Side-chain replacements in a minibinder for a bacterial HRDC domain-containing protein

The target is a bacterial HRDC domain-containing protein.

Target sequence: MDVRVITLRYQEGQQGFPESALRQATAGREVLEVREHFFTHGNVPHLALVLLLGDGPSDGFRPRDPNAPNPEESLPEDRRPFYRDLKRWRNDRAKADGKPAYAIARNTQLAEIVKRAPKSLADLKEVDGIGEAFCRDYGQAVLELVKGIPPASADGPADDGAPGREAGA

Starting binder sequence: GLSKKEKRILVAYNGHLRFAKKIKKRTEDPEEAQEIIDLIKEAKSKEPSEEDLEEIYKKLNMLKPFLNEPERILLRQYYKYALSN

Computed backbone of the complex, before any changes:
Amino acid sequence: MDVRVITLRYQEGQQGFPESALRQATAGREVLEVREHFFTHGNVPHLALVLLLGDGPSDGFRPRDPNAPNPEESLPEDRRPFYRDLKRWRNDRAKADGKPAYAIARNTQLAEIVKRAPKSLADLKEVDGIGEAFCRDYGQAVLELVKGIPPASADGPADDGAPGREAGA
Amino acid sequence: GLSKKEKRILVAYNGHLRFAKKIKKRTEDPEEAQEIIDLIKEAKSKEPSEEDLEEIYKKLNMLKPFLNEPERILLRQYYKYALSN
């Protein structure tokens, strides 16, 4: 249970600030931080804020755990270059498509693709969160980027030889 | 001497810079946030402009899943303040 504060002001014919006193001092709670300040005073604006809060349910947002493992670090050293190439491709493609990177794939999905080393679109689709649209739009490029991943020599060759279903294309 | 409009744009740049830095700490892909940080710093080295402000806002808005709701409200409010008369 934490600090609040607030302030806001401005307004001038509803051109800005209060958004319902910052949605009634963040009614669903959690938030955990904000701060701000701005000011002026006699010629008005303001802001102030502070907030922090916590302990309540998060109504749509949860901060990422800063201690969450890096997905690349879950990979064997010899697979990390493939992950980096796949990530670079994803970032370049997102830029070309005018999208943020997460809208193509999350880093955990990229790491899972490298771990599975899929050989067909059907295999690729088995990755959690990867569906028909991804496979249609990106599937062949992704399969090409990971086809050079060497099989695990001593570690159950069936992992990379996971049954390839017929490739859709 | 900056105009009143230009001072308002600088307030928005500063608020948007703080949000870009928060996004950088929260995203899996800090390079996207760093590009926005660099864009804001470049914009601040020039005369403030609505064109730069709009580009900054548009890029931040694409990364709004990395902001909580109050931060999204403030992102928009800084932008509106800068464009107001």
């Amino acid at each position: 249970m934490d600090v609040r504060v607030i302030t806001l002001r401005y307004q001038e014919g509803q051109q800005g600030f209060p958004e319902s006193a910052l949605r009634q001092a963040t009614a669903g709670r959690e938030v955990l931080e904000v701060r701000e300040h701005f000011f002026t005073h006699g010629n008005v604006p303001h802001l102030a804020l502070v907030l922090l809060l916590g302990d309540g349910p998060s109504d749509g947002f949860r901060p990422r755990d800063p201690n969450a493992p890096n997905p690349e670090e879950s990979l064997p050293e010899d697979r990390r270059p493939f992950y980096r190439d796949l990530k670079r491709w994803r970032n370049d493609r997102a830029k070309a498509d005018g999208k943020p990177a997460y809208a193509i794939a999350r880093n955990t999905q990229l790491a899972e693709i490298v771990k599975r080393a899929p050989k067909s679109l059907a295999d690729l689709k088995e990755v959690d969160g990867i569906g028909e649209a991804f496979c249609r739009d990106y599937g062949q490029a992704v399969l090409e980027l990971v086809k050079g991943i060497p099989p695990a020599s001593a570690d159950g060759p069936a992992d990379d030889g996971a049954p390839g279903r017929e490739a859709g294309a | 001497g900056l105009s009143k409009k230009e001072k308002r744009i600088l307030v928005a740049y500063n608020g948007h810079l703080r949000f870009a830095k928060k996004i950088k700490k929260r995203t899996e892909d800090p390079e996207e946030a760093q590009e926005i940080i660099d864009l804001i710093k470049e914009a601040k080295s020039k005369e403030p402009s609505e064109e730069d402000l709009e580009e900054i806002y548009k890029k931040l808005n694409m990364l709004k899943p990395f902001l909580n709701e109050p931060e999204r409200i403030l992102l928009r409010q800084y932008y509106k303040y800068a464009l107001s008369n």

All structures and binding outcomes here come from computation, with nothing measured.

E28D is favored by the calculation. In a binder loop, Glu28 lay against the target's Arg64 and Asn107. The shorter Asp28 keeps a hydrogen bond to the Asn107 backbone and trades Arg64 for a salt bridge with target Arg106, probably because its carboxylate is better placed. This variant becomes the parent sequence, the baseline for comparison.

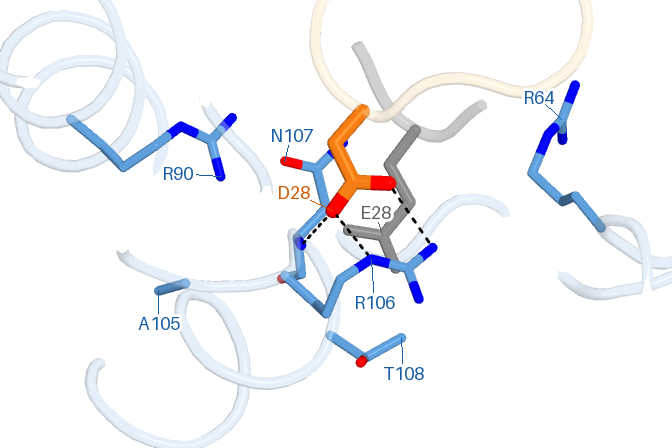
E28D near target Arg64, Arg106 and Asn107, with the old side chain gray, the new one orange and target residues blue. Here and below, any dashes link polar atoms that lie close in one sampled model; the description keeps to bonds found in a majority of the models.

R26Q+E35A+E71K weakens predicted binding. Gln26, in the binder's first helix, meets target Pro63 and hydrogen-bonds to the backbone of Arg64, which Arg26 only grazed. The other replacements give up faint contacts with target Lys95 and Val34. No single replacement can be blamed, and the parent sequence stays.

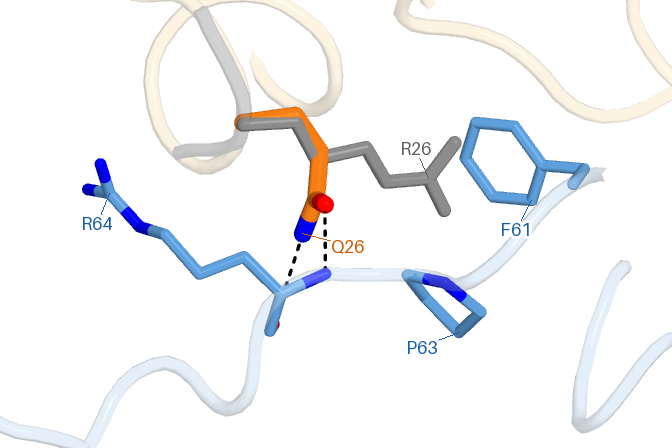
R26Q beside target Phe61, Pro63 and Arg64.

P30E leaves predicted binding about the same and is not kept. Neither proline nor glutamate at this position in the binder's second helix makes lasting contact with the target.

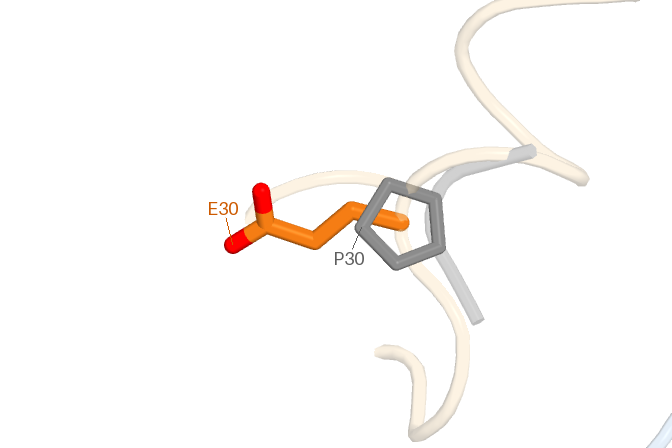
P30E, with no target residue close enough to draw.

For K25L, the predicted effect is neutral. Lys25, in the binder's first helix, has no stable target partner, and the hydrophobic leucine finds none either. Lysine stays.

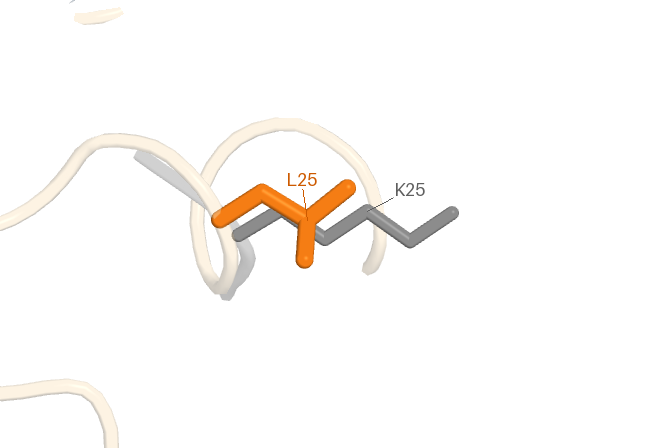
K25L, with no target residue in drawing range.

D28S is strongly disfavored by the calculation. Serine retains a hydrogen bond from its backbone to target Asn107, but loses the Arg106 salt bridge and the close fit against both residues. New contacts elsewhere, including binder Asp29 pairing with target Arg90, apparently cannot make up for the missing carboxylate.

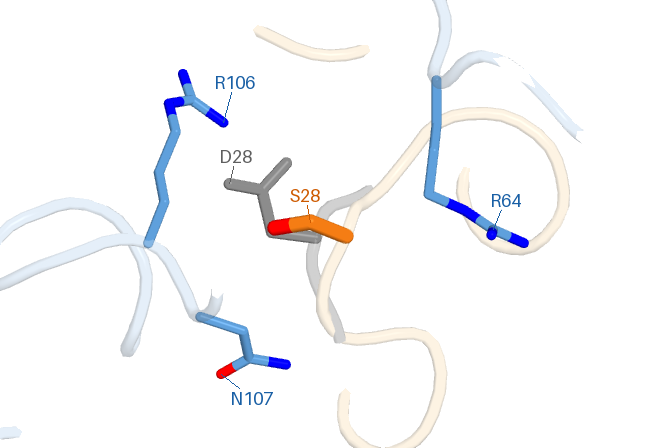
D28S near target Arg64, Arg106 and Asn107, with the old binder overlaid on the new pose.

With D28T, predicted binding is far weaker. The variant cannot be placed reliably on the target, so its contacts are unknown. Like serine, threonine has no charge to offer target Arg106, which may explain both results. Asp28 stays.

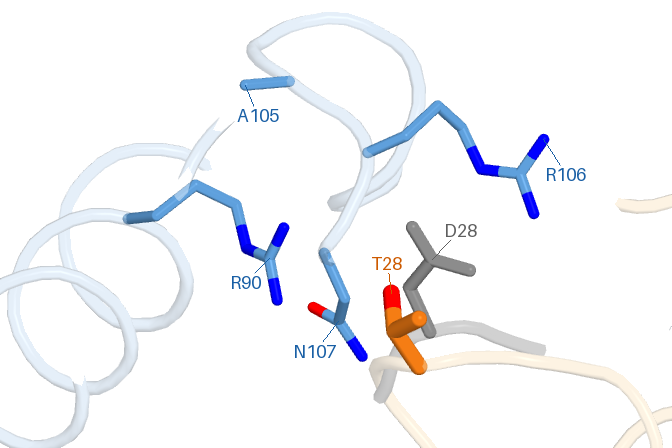
D28T overlaid on the parent's pose, near target Arg90, Arg106 and Asn107.

I73L makes little difference to the prediction. From the binder's fourth helix, either side chain rests against target Glu19, Leu22 and Arg23, suggesting that this patch accepts both hydrophobic shapes. Isoleucine is retained.

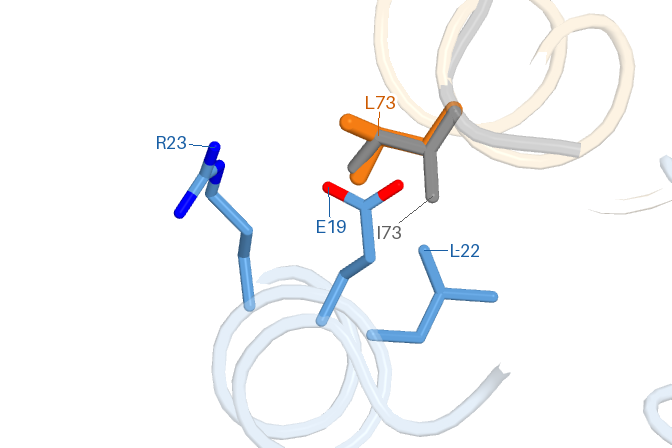
I73L against target Glu19, Leu22 and Arg23.

V11I+K22R+T27I has a positive predicted effect, and the binder shifts on the target. In its first helix, position 11 loses contact with target Phe38, while position 22 exchanges a hydrogen bond to the target's Val34 backbone for a glancing contact with Glu19. Ile27, in the following loop, just reaches target Arg64.

The gain may lie elsewhere, since binder Asp29 now forms salt bridges with target Lys87 and Arg90, and the backbones of binder Arg26 and target Arg64 hydrogen-bond. No replacement can be credited alone, and all three enter the parent sequence.

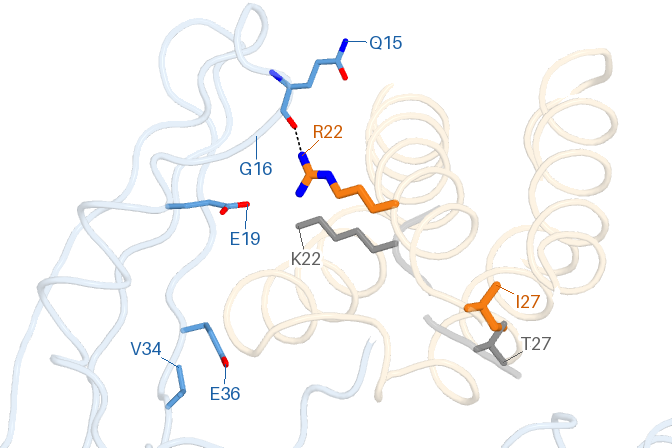
K22R and T27I, with target Glu19, Val34 and Glu36 among the residues drawn.

The predicted effect of D28Q+E32M+Y78L is strongly negative, and no trustworthy pose emerges. Gln28 lacks the charge that paired with target Arg106, and Met32 cannot reproduce the side-chain hydrogen bond from Glu32 to the target's Ala101 backbone. Binder Tyr78 had no persistent contact to lose. The result fits the other uncharged replacements at position 28 but does not isolate it. The variant is dropped.

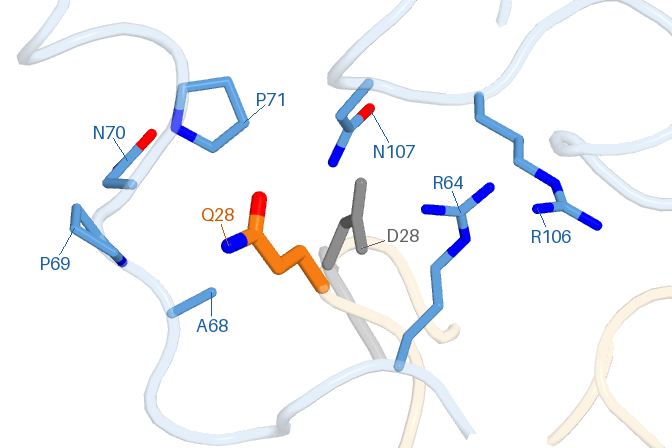
D28Q near target Arg64, Arg106 and Asn107.

R18N+P65I+E71H also gives much weaker predicted binding, again without a reliable pose. Of the replaced binder residues, only Pro65 held steady contacts, lying against target Tyr102 and sharing a backbone hydrogen bond with target Arg62. Proline's rigidity may shape this loop, though the other replacements could contribute. None is kept.

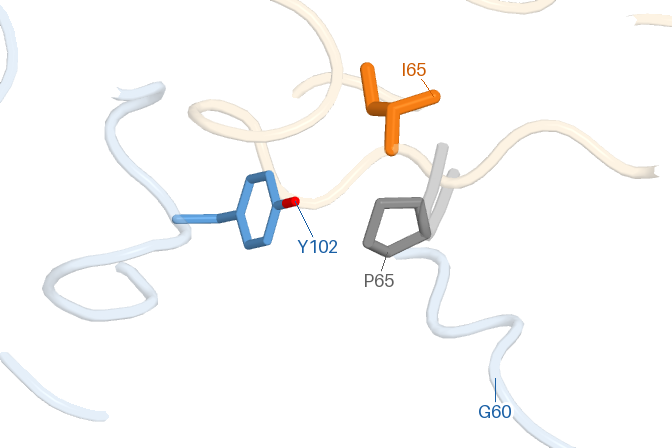
P65I overlaid on the parent's pose, near target Gly60 and Tyr102.

The calculation strongly disfavors I11V+D28E+L63Y, which shifts the pose. Val11 regains target Phe38, and Tyr63, in the binder's third helix, touches target Pro100 and Tyr102 as leucine did. Glu28 adds hydrogen bonds with target Asn107 but loses the Arg106 salt bridge. That loss is a plausible but unproven cause, echoing the earlier preference for aspartate. The parent sequence stands.

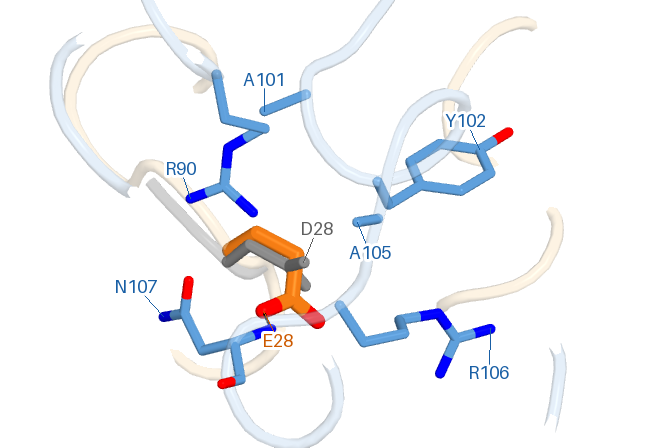
D28E near target Tyr102, Arg106 and Asn107, with the old binder overlaid on the new pose.

Q77E makes predicted binding much stronger. Gln77, in the binder's fourth helix, lay against Phe38 and Leu47 on the target's strands, whereas Glu77 contacts Glu36, Leu47 and Leu49. Approaching the like charge of Glu36 would normally cost energy, so the local contacts do not readily explain the gain.

Changes elsewhere may help: binder Ile11 meets target Tyr10, binder Pro70 meets target Arg23, and binder Arg18 hydrogen-bonds to the target's Gln14 backbone. Glu77 joins the parent sequence.

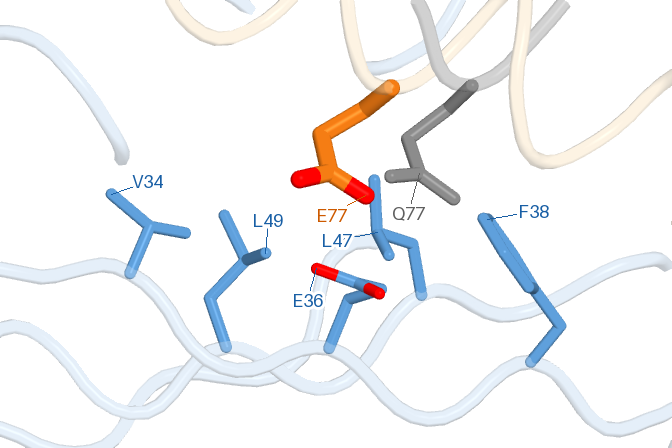
Q77E among target Glu36, Phe38, Leu47 and Leu49.

For R22K+R76H+Y78W, the predicted effect is negative. Lys22 preserves the salt bridge that Arg22 now makes with target Glu19, and His76 loses a marginal contact with target Val34. In the binder's fourth helix, Trp78 spreads across target Tyr10, Gly16 and Phe17 but lacks tyrosine's hydrogen bond to the Phe17 backbone. That bond may matter more than added bulk, although the replacements are not separated. The variant is set aside.

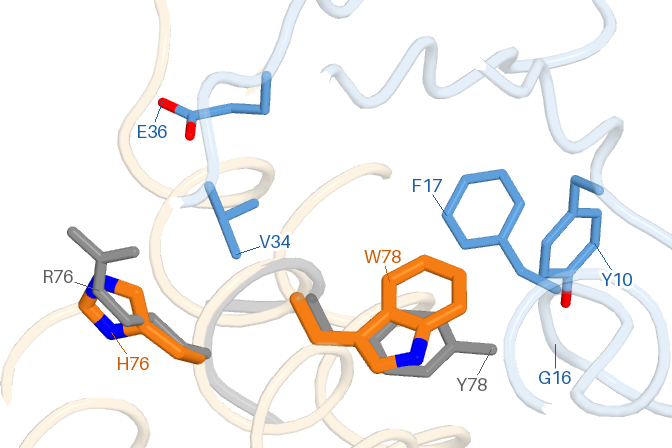
Y78W and R76H near target Tyr10, Gly16, Phe17 and Val34.

Y81F leaves predicted binding essentially unchanged. Both rings sit against target Phe38 and Pro45, so the hydroxyl appears dispensable at this fourth-helix position. The parent sequence keeps tyrosine.

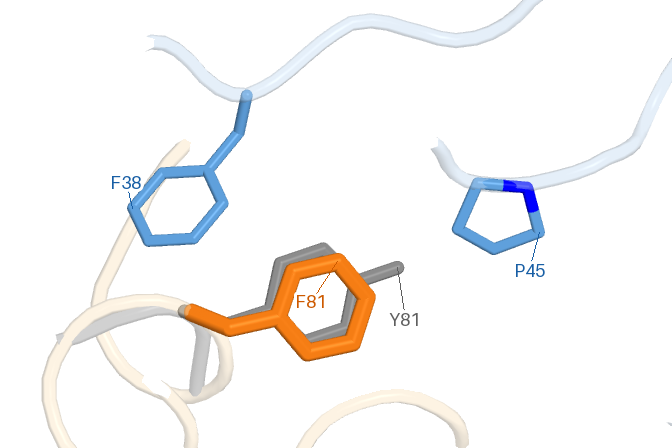
Y81F against target Phe38 and Pro45.

With E69P, predicted binding is much weaker. At the start of the binder's fourth helix, proline still touches target Val31 but cannot make glutamate's hydrogen bond to target Ser58. Neighboring binder Pro70 also moves from target Arg23 to Val31. The lost bond, a more constrained backbone or both may be responsible, and Glu69 stays.

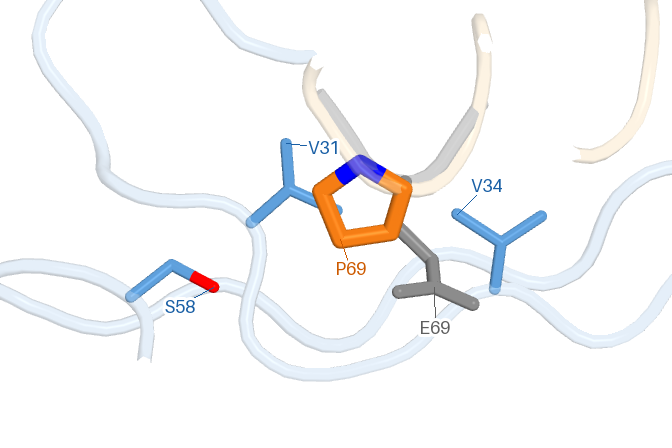
E69P near target Val31, Val34 and Ser58, with the old binder overlaid on the new pose.

The best design overall carries V11I+K22R+T27I+E28D+Q77E. Its predicted binding is far stronger than that of the starting design, and its interface is modelled with confidence.

Final binder sequence: GLSKKEKRILIAYNGHLRFAKRIKKRIDDPEEAQEIIDLIKEAKSKEPSEEDLEEIYKKLNMLKPFLNEPERILLREYYKYALSN

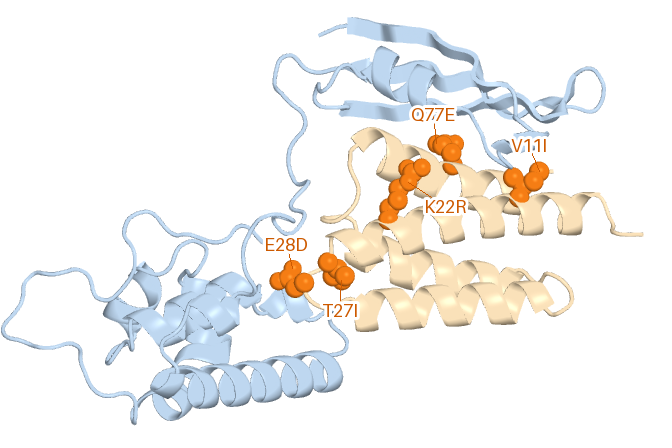
The final complex, with the target pale blue, the binder pale orange and side chains that differ from the start as orange spheres.

Against this target, the predictions favor a short acidic side chain at binder position 28, facing target Arg106 and Asn107, with binder Asp29 paired to target Lys87 and Arg90. Along the binder's fourth helix, they favor glutamate at 69 to reach target Ser58, and glutamate over glutamine at 77 despite the nearby target Glu36. Isoleucine or leucine serves at 73, by target Leu22, and either tyrosine or phenylalanine at 81, by target Phe38 and Pro45.

Other binder contacts are supported less directly, having changed only in combinations: Leu63 and Pro65 against target Tyr102, Glu32 and Tyr78 hydrogen-bonding to the target backbone, and Arg22 pairing with target Glu19. The replacements tried at binder positions 25 and 30 offer no predicted gain. The calculations argue against uncharged or longer side chains at 28, proline at 69, and assuming that extra contacts alone make a better design.